# Mutating a nanobody against a bacterial P-II protein

The target, a bacterial nitrogen regulatory protein of the P-II family: MESHRRKLLTIVTEAVLESTLVRDIEQHHAHGYTITDARGKGSRGVRGAGWEANSNIRIEVVCDAVIAEGLAAHLREHYYEDYAMILFLSDVEVLRPAKF

The starting nanobody: DVQLQASGGGSVQAGGSLRLSCVASQNVFADEPEGWYRQVPGSQRERVALIGDDDEEYAGSVEGRFTISRDNAKNSIYLQMNNLKPEDSAVYYCRARYKHKYWGQGTQVTVSS

Modelled complex:
């Protein structure tokens, strides 16, 4: 029986982390990701005077719940202290479940 | 363990230049963004510049005046500081992150008016 339900992990963070996060996503065995440029201001930005938050990316990963939760925990543990980062977990229904 | 050794600080008149260097005991500058931070006594350590695989980021107060660079063959990152201002006076620290966060010992930069 093939489930259509998956998690969407959304990562909004600094563009300088892009390559690092792609490696983390692949190491957690997610099937794919989408990256877009983003602009915004986070209330939990990097500590320090004068930092600008204009160079951001949004990464979206659709995967099963176990992978999504493991990846989210890893990102919290390794990056929240030093980087501006916001993580969202959403429930989604995929139309081609064999791809996810 | 990884060790980072920062150097190149000193005293300079406003408008002058300095170049900081940070050498790692092993190759850790290729995985996660590395960078320079600075701290004035009594304040939190603040990020100055980061260098990733394809991107660099700078604090707004130093953009256009400071340039970060990396030489992976020498396990080193650098910070070229031009047009220095008294507000840039601080202890500068380099940082690498390879599974754990590693800090160099600081190097003092003092800019007199």
């Amino acid at each position: 029986m093939e489930s259509h339900r998956r998690k969407l992990l959304t990562i909004v963070t600094e563009a300088v982390l892009e390559s690092t996060l792609v490696r983390d996503i692949e190491q957690h065995h997610a099937h794919g990701y989408t990256i877009t440029d983003a602009r915004g201001k986070g209330s939990r930005g990097v500590r320090g005077a004068g930092w600008e938050a204009n160079s951001n990316i949004r990464i979206e990963v659709v995967c099963d719940a176990v992978i999504a939760e493991g990846l989210a925990a890893h990102l919290r543990e390794h990056y929240y202290e030093d980087y501006a980062m916001i993580l969202f977990l959403s429930d989604v229904e995929v139309l081609r479940p064999a791809k996810f | 363990d990884v060790q980072l050794q920062a150097s190149g600080g000193g005293s300079v008149q406003a408008g002058g230049s300095l170049r900081l260097s940070c050498v790692a005991s092993q190759n850790v500058f290729a995985d996660e963004p590395e960078g320079w931070y600075r701290q004035v006594p009594g304040s939190q350590r603040e990020r100055v510049a980061l260098i990733g695989d394809d991107d660099e980021e700078y604090a707004g107060s130093v953009e256009g005046r400071f340039t970060i660079s990396r030489d992976n063959a020498k396990n080193s990152i650098y910070l070229q500081m031009n047009n220095l201002k008294p507000e840039d006076s601080a202890v500068y620290y380099c940082r690498a992150r390879y599974k754990h966060k590693y800090w160099g010992q600081g190097t003092q930069v003092t800019v007199s008016s």

The target site combines hydrophobic V16, L17 and Y83 with polar S19 and T20, basic R23, and acidic E14, E18 and D82. All structures and binding outcomes here are computed, not measured.

Numbering is sequential along each chain, and residues belong to the nanobody unless marked as the target's. Each variant is built on, and compared with, the template: the best design so far.

## I51V, D53E, D54A, K101I

Are these four mutations a good idea for binding?

Result: A bad idea; predicted binding drops sharply. K101 in CDR3 forms salt bridges with target E81 and D82, which isoleucine cannot do. That may contribute, but CDR2 changes too, and the variant has no reliable pose to inspect.

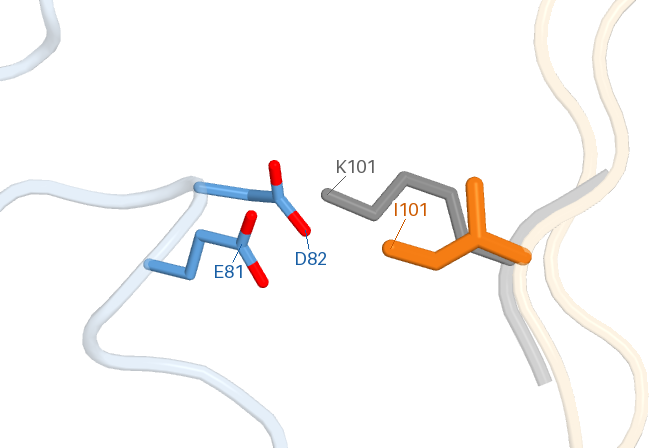
K101I laid onto the template's pose near target E81 and D82, with the old side chain gray, the new one orange and target residues blue. These views use one predicted model apiece and draw its polar contacts as dashes; some don't hold up in repeat predictions, and the text doesn't count them.

## E32R, I51L, A59S, R95K

Does this variant enhance binding?

Result: No, it reduces predicted binding. In the template, E32 rests on target Y79, while R95 pairs with target D82 and hydrogen-bonds to target Y83. Lysine may not reproduce arginine's bonding geometry, though the uncertain pose leaves the cause open.

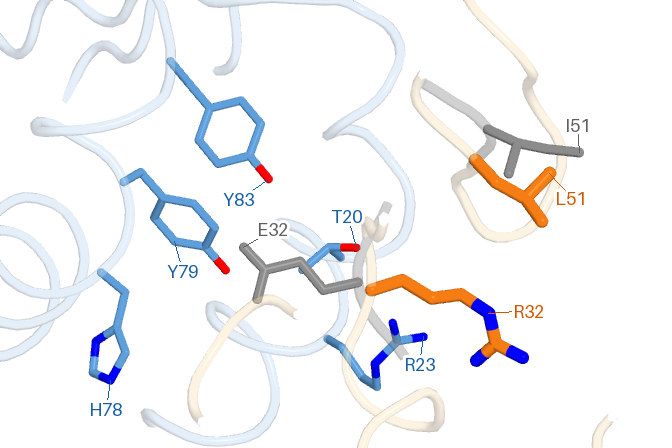
E32R and I51L with target T20, R23, Y79 and Y83.

## D31F, G52Y, R95Y

Do three new aromatics compromise recognition?

Result: Yes, modelled recognition suffers badly. R95Y removes the charge facing target D82, and G52Y adds bulk beside target V16. Either could hurt, but the variant cannot be placed with confidence.

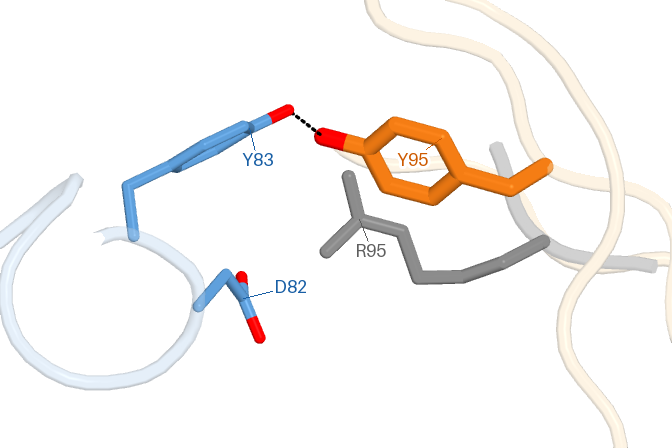
R95Y with target D82 and Y83.

## A30M, A59S

Does this pair raise binding?

Result: It doesn't; predicted binding is flat. A30 only grazes target R23, and methionine finds no lasting contact. Position 59 brushes target W51 either way, so both sites appear peripheral.

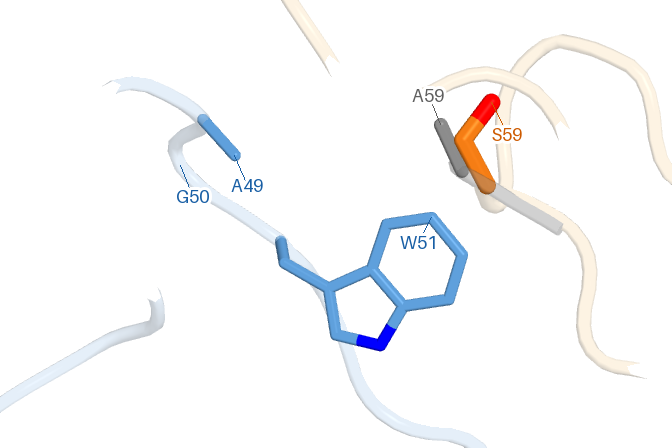
A59S with target A49, G50 and W51.

## E32Y, P33D

Is this CDR1 variant worse at binding than the template?

Result: Yes, it is predicted to be far worse. P33 sits against target V16 and L17, where burying an aspartate would probably be costly. Without a trustworthy pose, E32Y remains a suspect too.

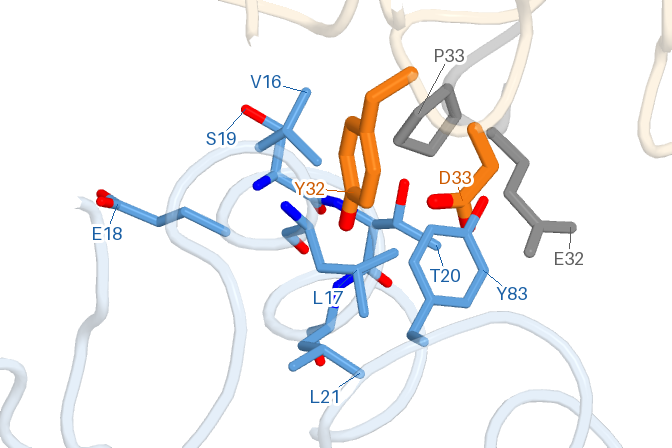
E32Y and P33D laid onto the template's pose near target V16, L17 and Y83.

## G52N, D55R, R97K

Would these mutations be expected to raise or lower binding?

Result: Raise it, most likely, and this becomes the template. Where glycine hardly reaches target V16, N52 packs against it and hydrogen-bonds to its backbone and to target T20. R55 keeps the contact with target V16, adding a salt bridge to target E18 and a bond to the backbone of target A15. K97 still bonds to target H78 but loses arginine's bridge to target D82, so the gain plausibly comes from CDR2.

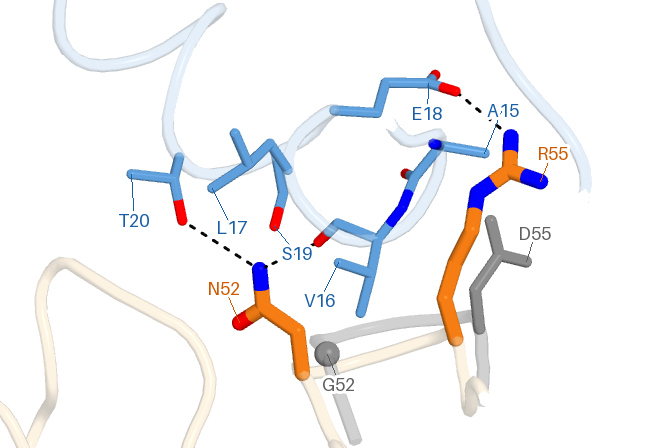
D55R and G52N with target A15, V16, E18 and T20.

## D31S, D53E

Good idea or bad idea for binding?

Result: Neither, really; computed binding holds steady. S31 gives up a salt bridge to target R23 while the longer E53 gains one, so the changes may cancel.

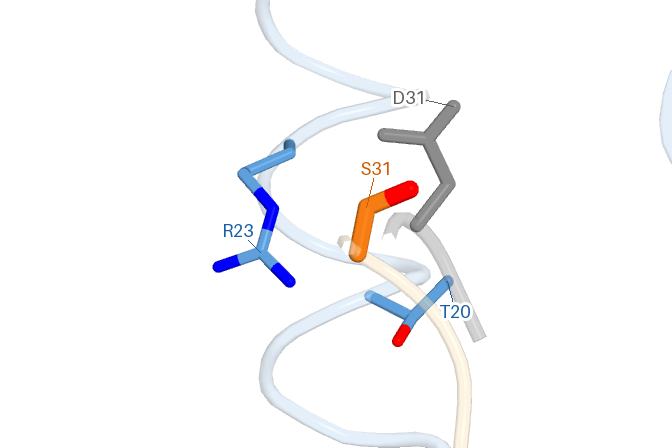
D31S with target T20 and R23.

## E32L, D53H

Does this pair enhance binding?

Result: No, predicted binding falls. L32 touches target T20 but abandons glutamate's contact with target Y79 and hydrogen bond to target Y83. H53 leans on target S19 without aspartate's hydrogen bond. These losses may outweigh removing an acid near target D82.

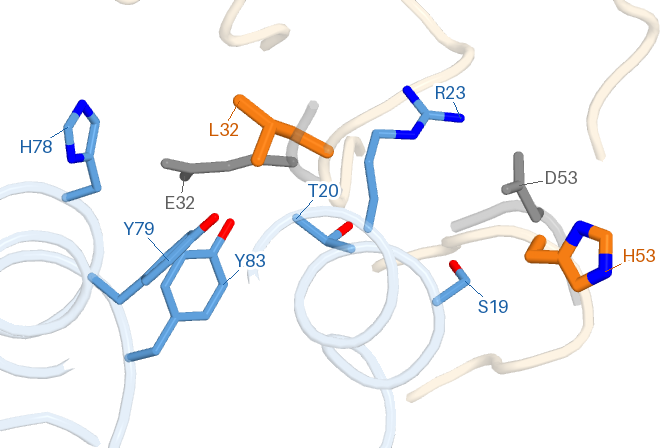
E32L and D53H with target S19, T20, Y79 and Y83.

## E57A, K97L, K101D

Do these mutations compromise recognition?

Result: No, modelled recognition is about the same. A57 stays against target V16 and removes a negative charge near target E14. However, L97 loses the backbone bond to target H78, and D101 loses the bridges to target E81 and D82. The template stays.

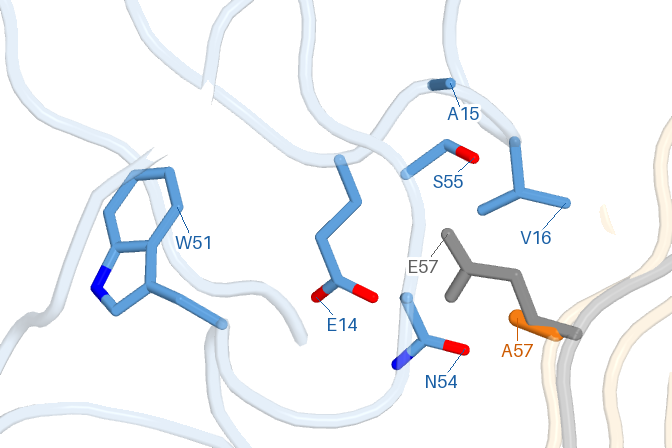
E57A with target E14, V16 and N54.

## E57A, K101D

Do these two raise binding without K97L?

Result: They do in the prediction, and both are carried forward. A57 again removes the likely repulsion from target E14. D101 pairs with the nanobody's own R47, and K97 gains a salt bridge to target D82. Only position 97 differs from the previous variant, so lysine beats leucine here, probably through its polar contacts.

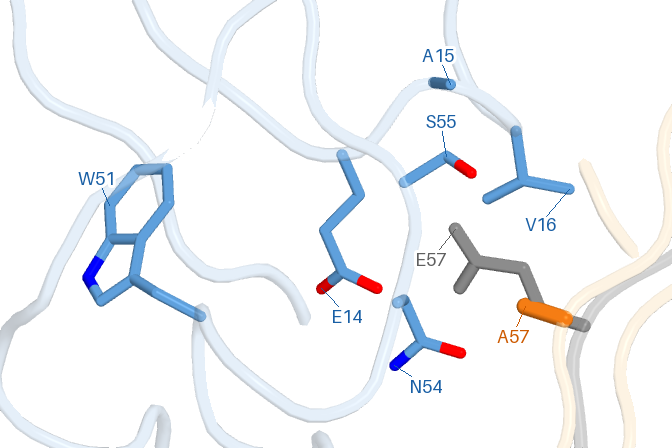
E57A with target E14, A15, V16 and N54.

## L50F, A57S

Is this CDR2 variant worse at binding than the template?

Result: Yes, far worse by prediction. L50 and A57 both press against target V16, whereas F50 meets target Y83 and S57 meets target N54. Uncovering that valine is a likely cause.

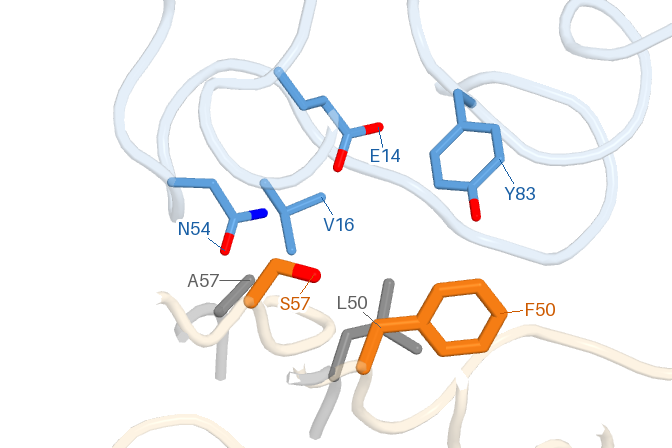
A57S and L50F with target V16, N54 and Y83.

## E32M, P33I

Should we expect this pair to raise or lower binding?

Result: Raise it, most likely, and both join the template. I33 keeps proline's contacts with target L17 and Y83 and trades target V16 for T20. M32 leaves target Y79 and finds no stable partner. Better hydrophobic fit or one less acid could explain the gain, despite two lost hydrogen bonds to target T20.

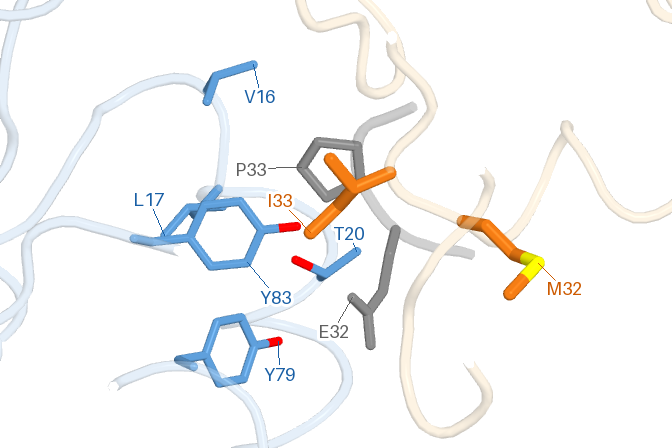
P33I and E32M with target L17, T20, Y79 and Y83.

## R95A, Y98Q

Are these CDR3 mutations a good idea?

Result: A bad idea; predicted binding drops. A95 cannot bridge to target D82. Y98 lies across target T20, R23 and D24, hydrogen-bonding to the last, while Q98 meets target Y79 and Y83 in a shifted pose. Either lost anchor could be responsible.

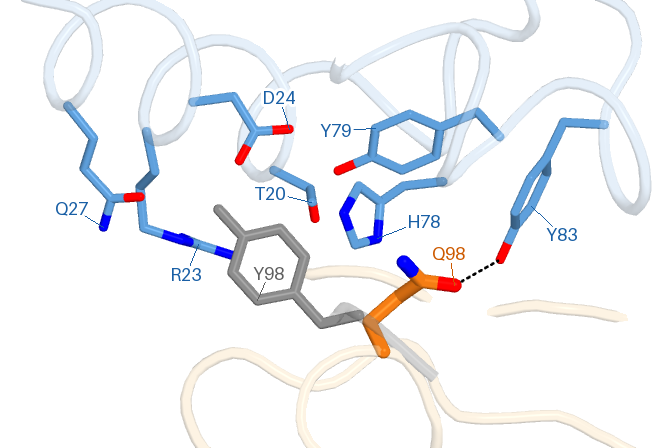
Y98Q with target T20, R23, D24, Y79 and Y83.

## V28I, E34N, D53G, K99L

Does this variant enhance binding?

Result: Yes, computed binding improves, and all four are kept. L99 stays on target H78 but drops lysine's contacts with target Q27 and H74. G53 largely releases target S19, while neighboring N52 regains its bond to target T20. Positions 28 and 34 have no persistent target contact before or after, and the contacts do not clearly explain the gain.

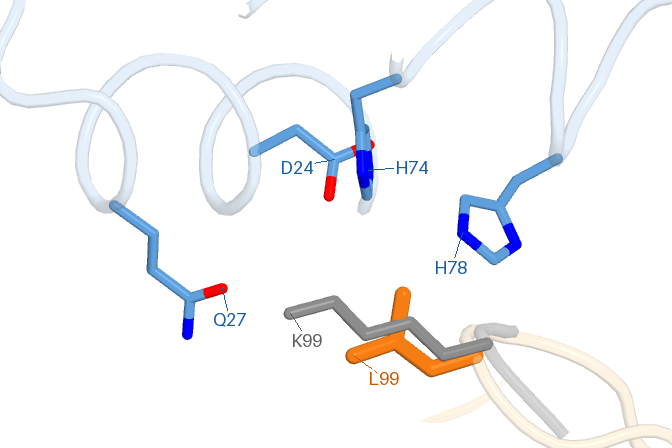
K99L with target Q27, H74 and H78.

## D31F, Y58F, L99I

Does this trio compromise recognition?

Result: No, predicted recognition is essentially unchanged. F31 keeps the backbone bond to target R23 without the salt bridge, F58 loses a backbone bond to target N54, and I99 still touches target H78. The lost bonds seem dispensable or compensated, and the template stays.

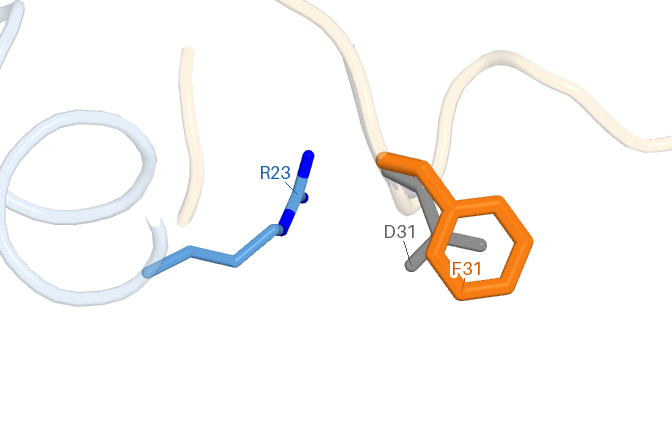
D31F with target R23.

## D31S, Y58W, Y98P, L99F

Do these four raise binding?

Result: They don't; modelled binding is lower. P98 touches target T20 and Y79 but loses tyrosine's hold on target R23 and D24. S31 loses its salt bridge, W58 leaves target N54, and K97 no longer bonds to target H78. F99 reaches target H74, apparently too little to compensate.

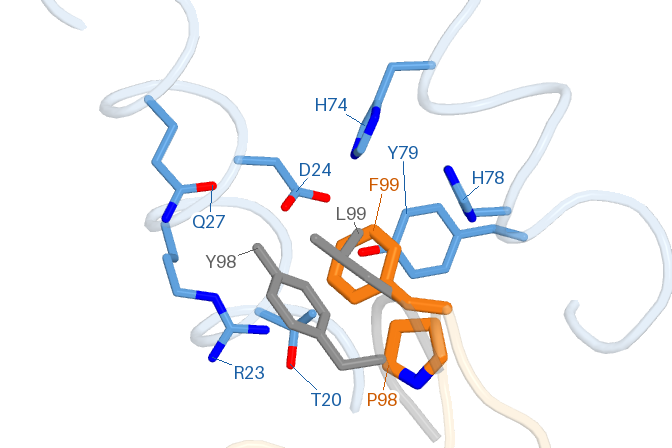
Y98P and L99F with target T20, R23, D24, H74 and H78.

## N52Y, R55V, K97D, Y98S

Is this variant worse at binding than the template?

Result: Yes, it is predicted to be far worse. No dependable pose emerges. The mutations replace N52's hydrogen-bonding amide, remove R55's charge beside target E18, put an acid near target D82 and strip away Y98's ring. Any of these could contribute.

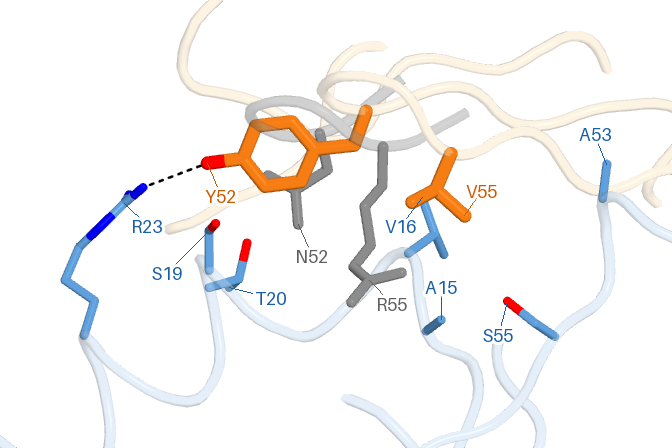
N52Y and R55V with target A15, V16, S19 and T20.

## The final design

The best design is the V28I, E34N, D53G, K99L variant, which also inherits E32M, P33I, G52N, D55R, E57A, R97K and K101D. It is predicted to bind far better than the start, with a confidently modelled interface.

Its sequence: DVQLQASGGGSVQAGGSLRLSCVASQNIFADMINGWYRQVPGSQRERVALINGDREAYAGSVEGRFTISRDNAKNSIYLQMNNLKPEDSAVYYCRAKYLHDYWGQGTQVTVSS

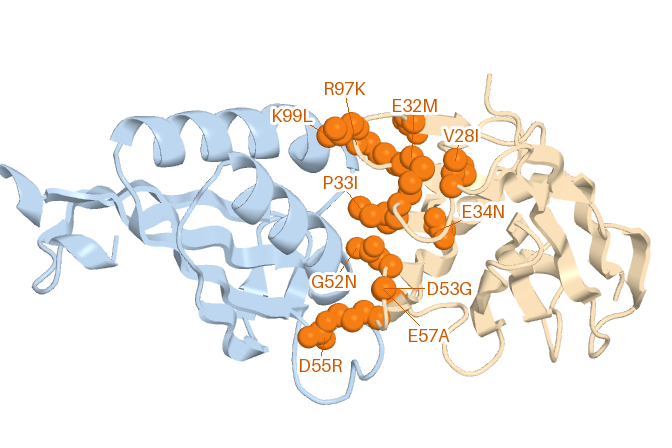
The final complex, with the target pale blue, the nanobody pale orange and mutated side chains as orange spheres.

## What this target wants

The predictions favor aliphatic side chains on the hydrophobic patch: L50 and A57 around target V16, and I33 against target T20 and Y83. Beside them, N52 supplies a compact amide that bonds to target V16, S19 and T20.

They also favor positive charges facing the target's acids, with R47 at target E14, R55 at target E18, and R95 and K97 at target D82. Y98 lays a ring across target T20, R23 and D24, and L99 covers target H78. Position 31 appears more forgiving.

Most mutations come in groups, so individual roles remain inferences. Still, the predictions argue against acids at 33 or 57, leucine at 97, uncovering target V16, and giving up R95's charge or Y98's ring.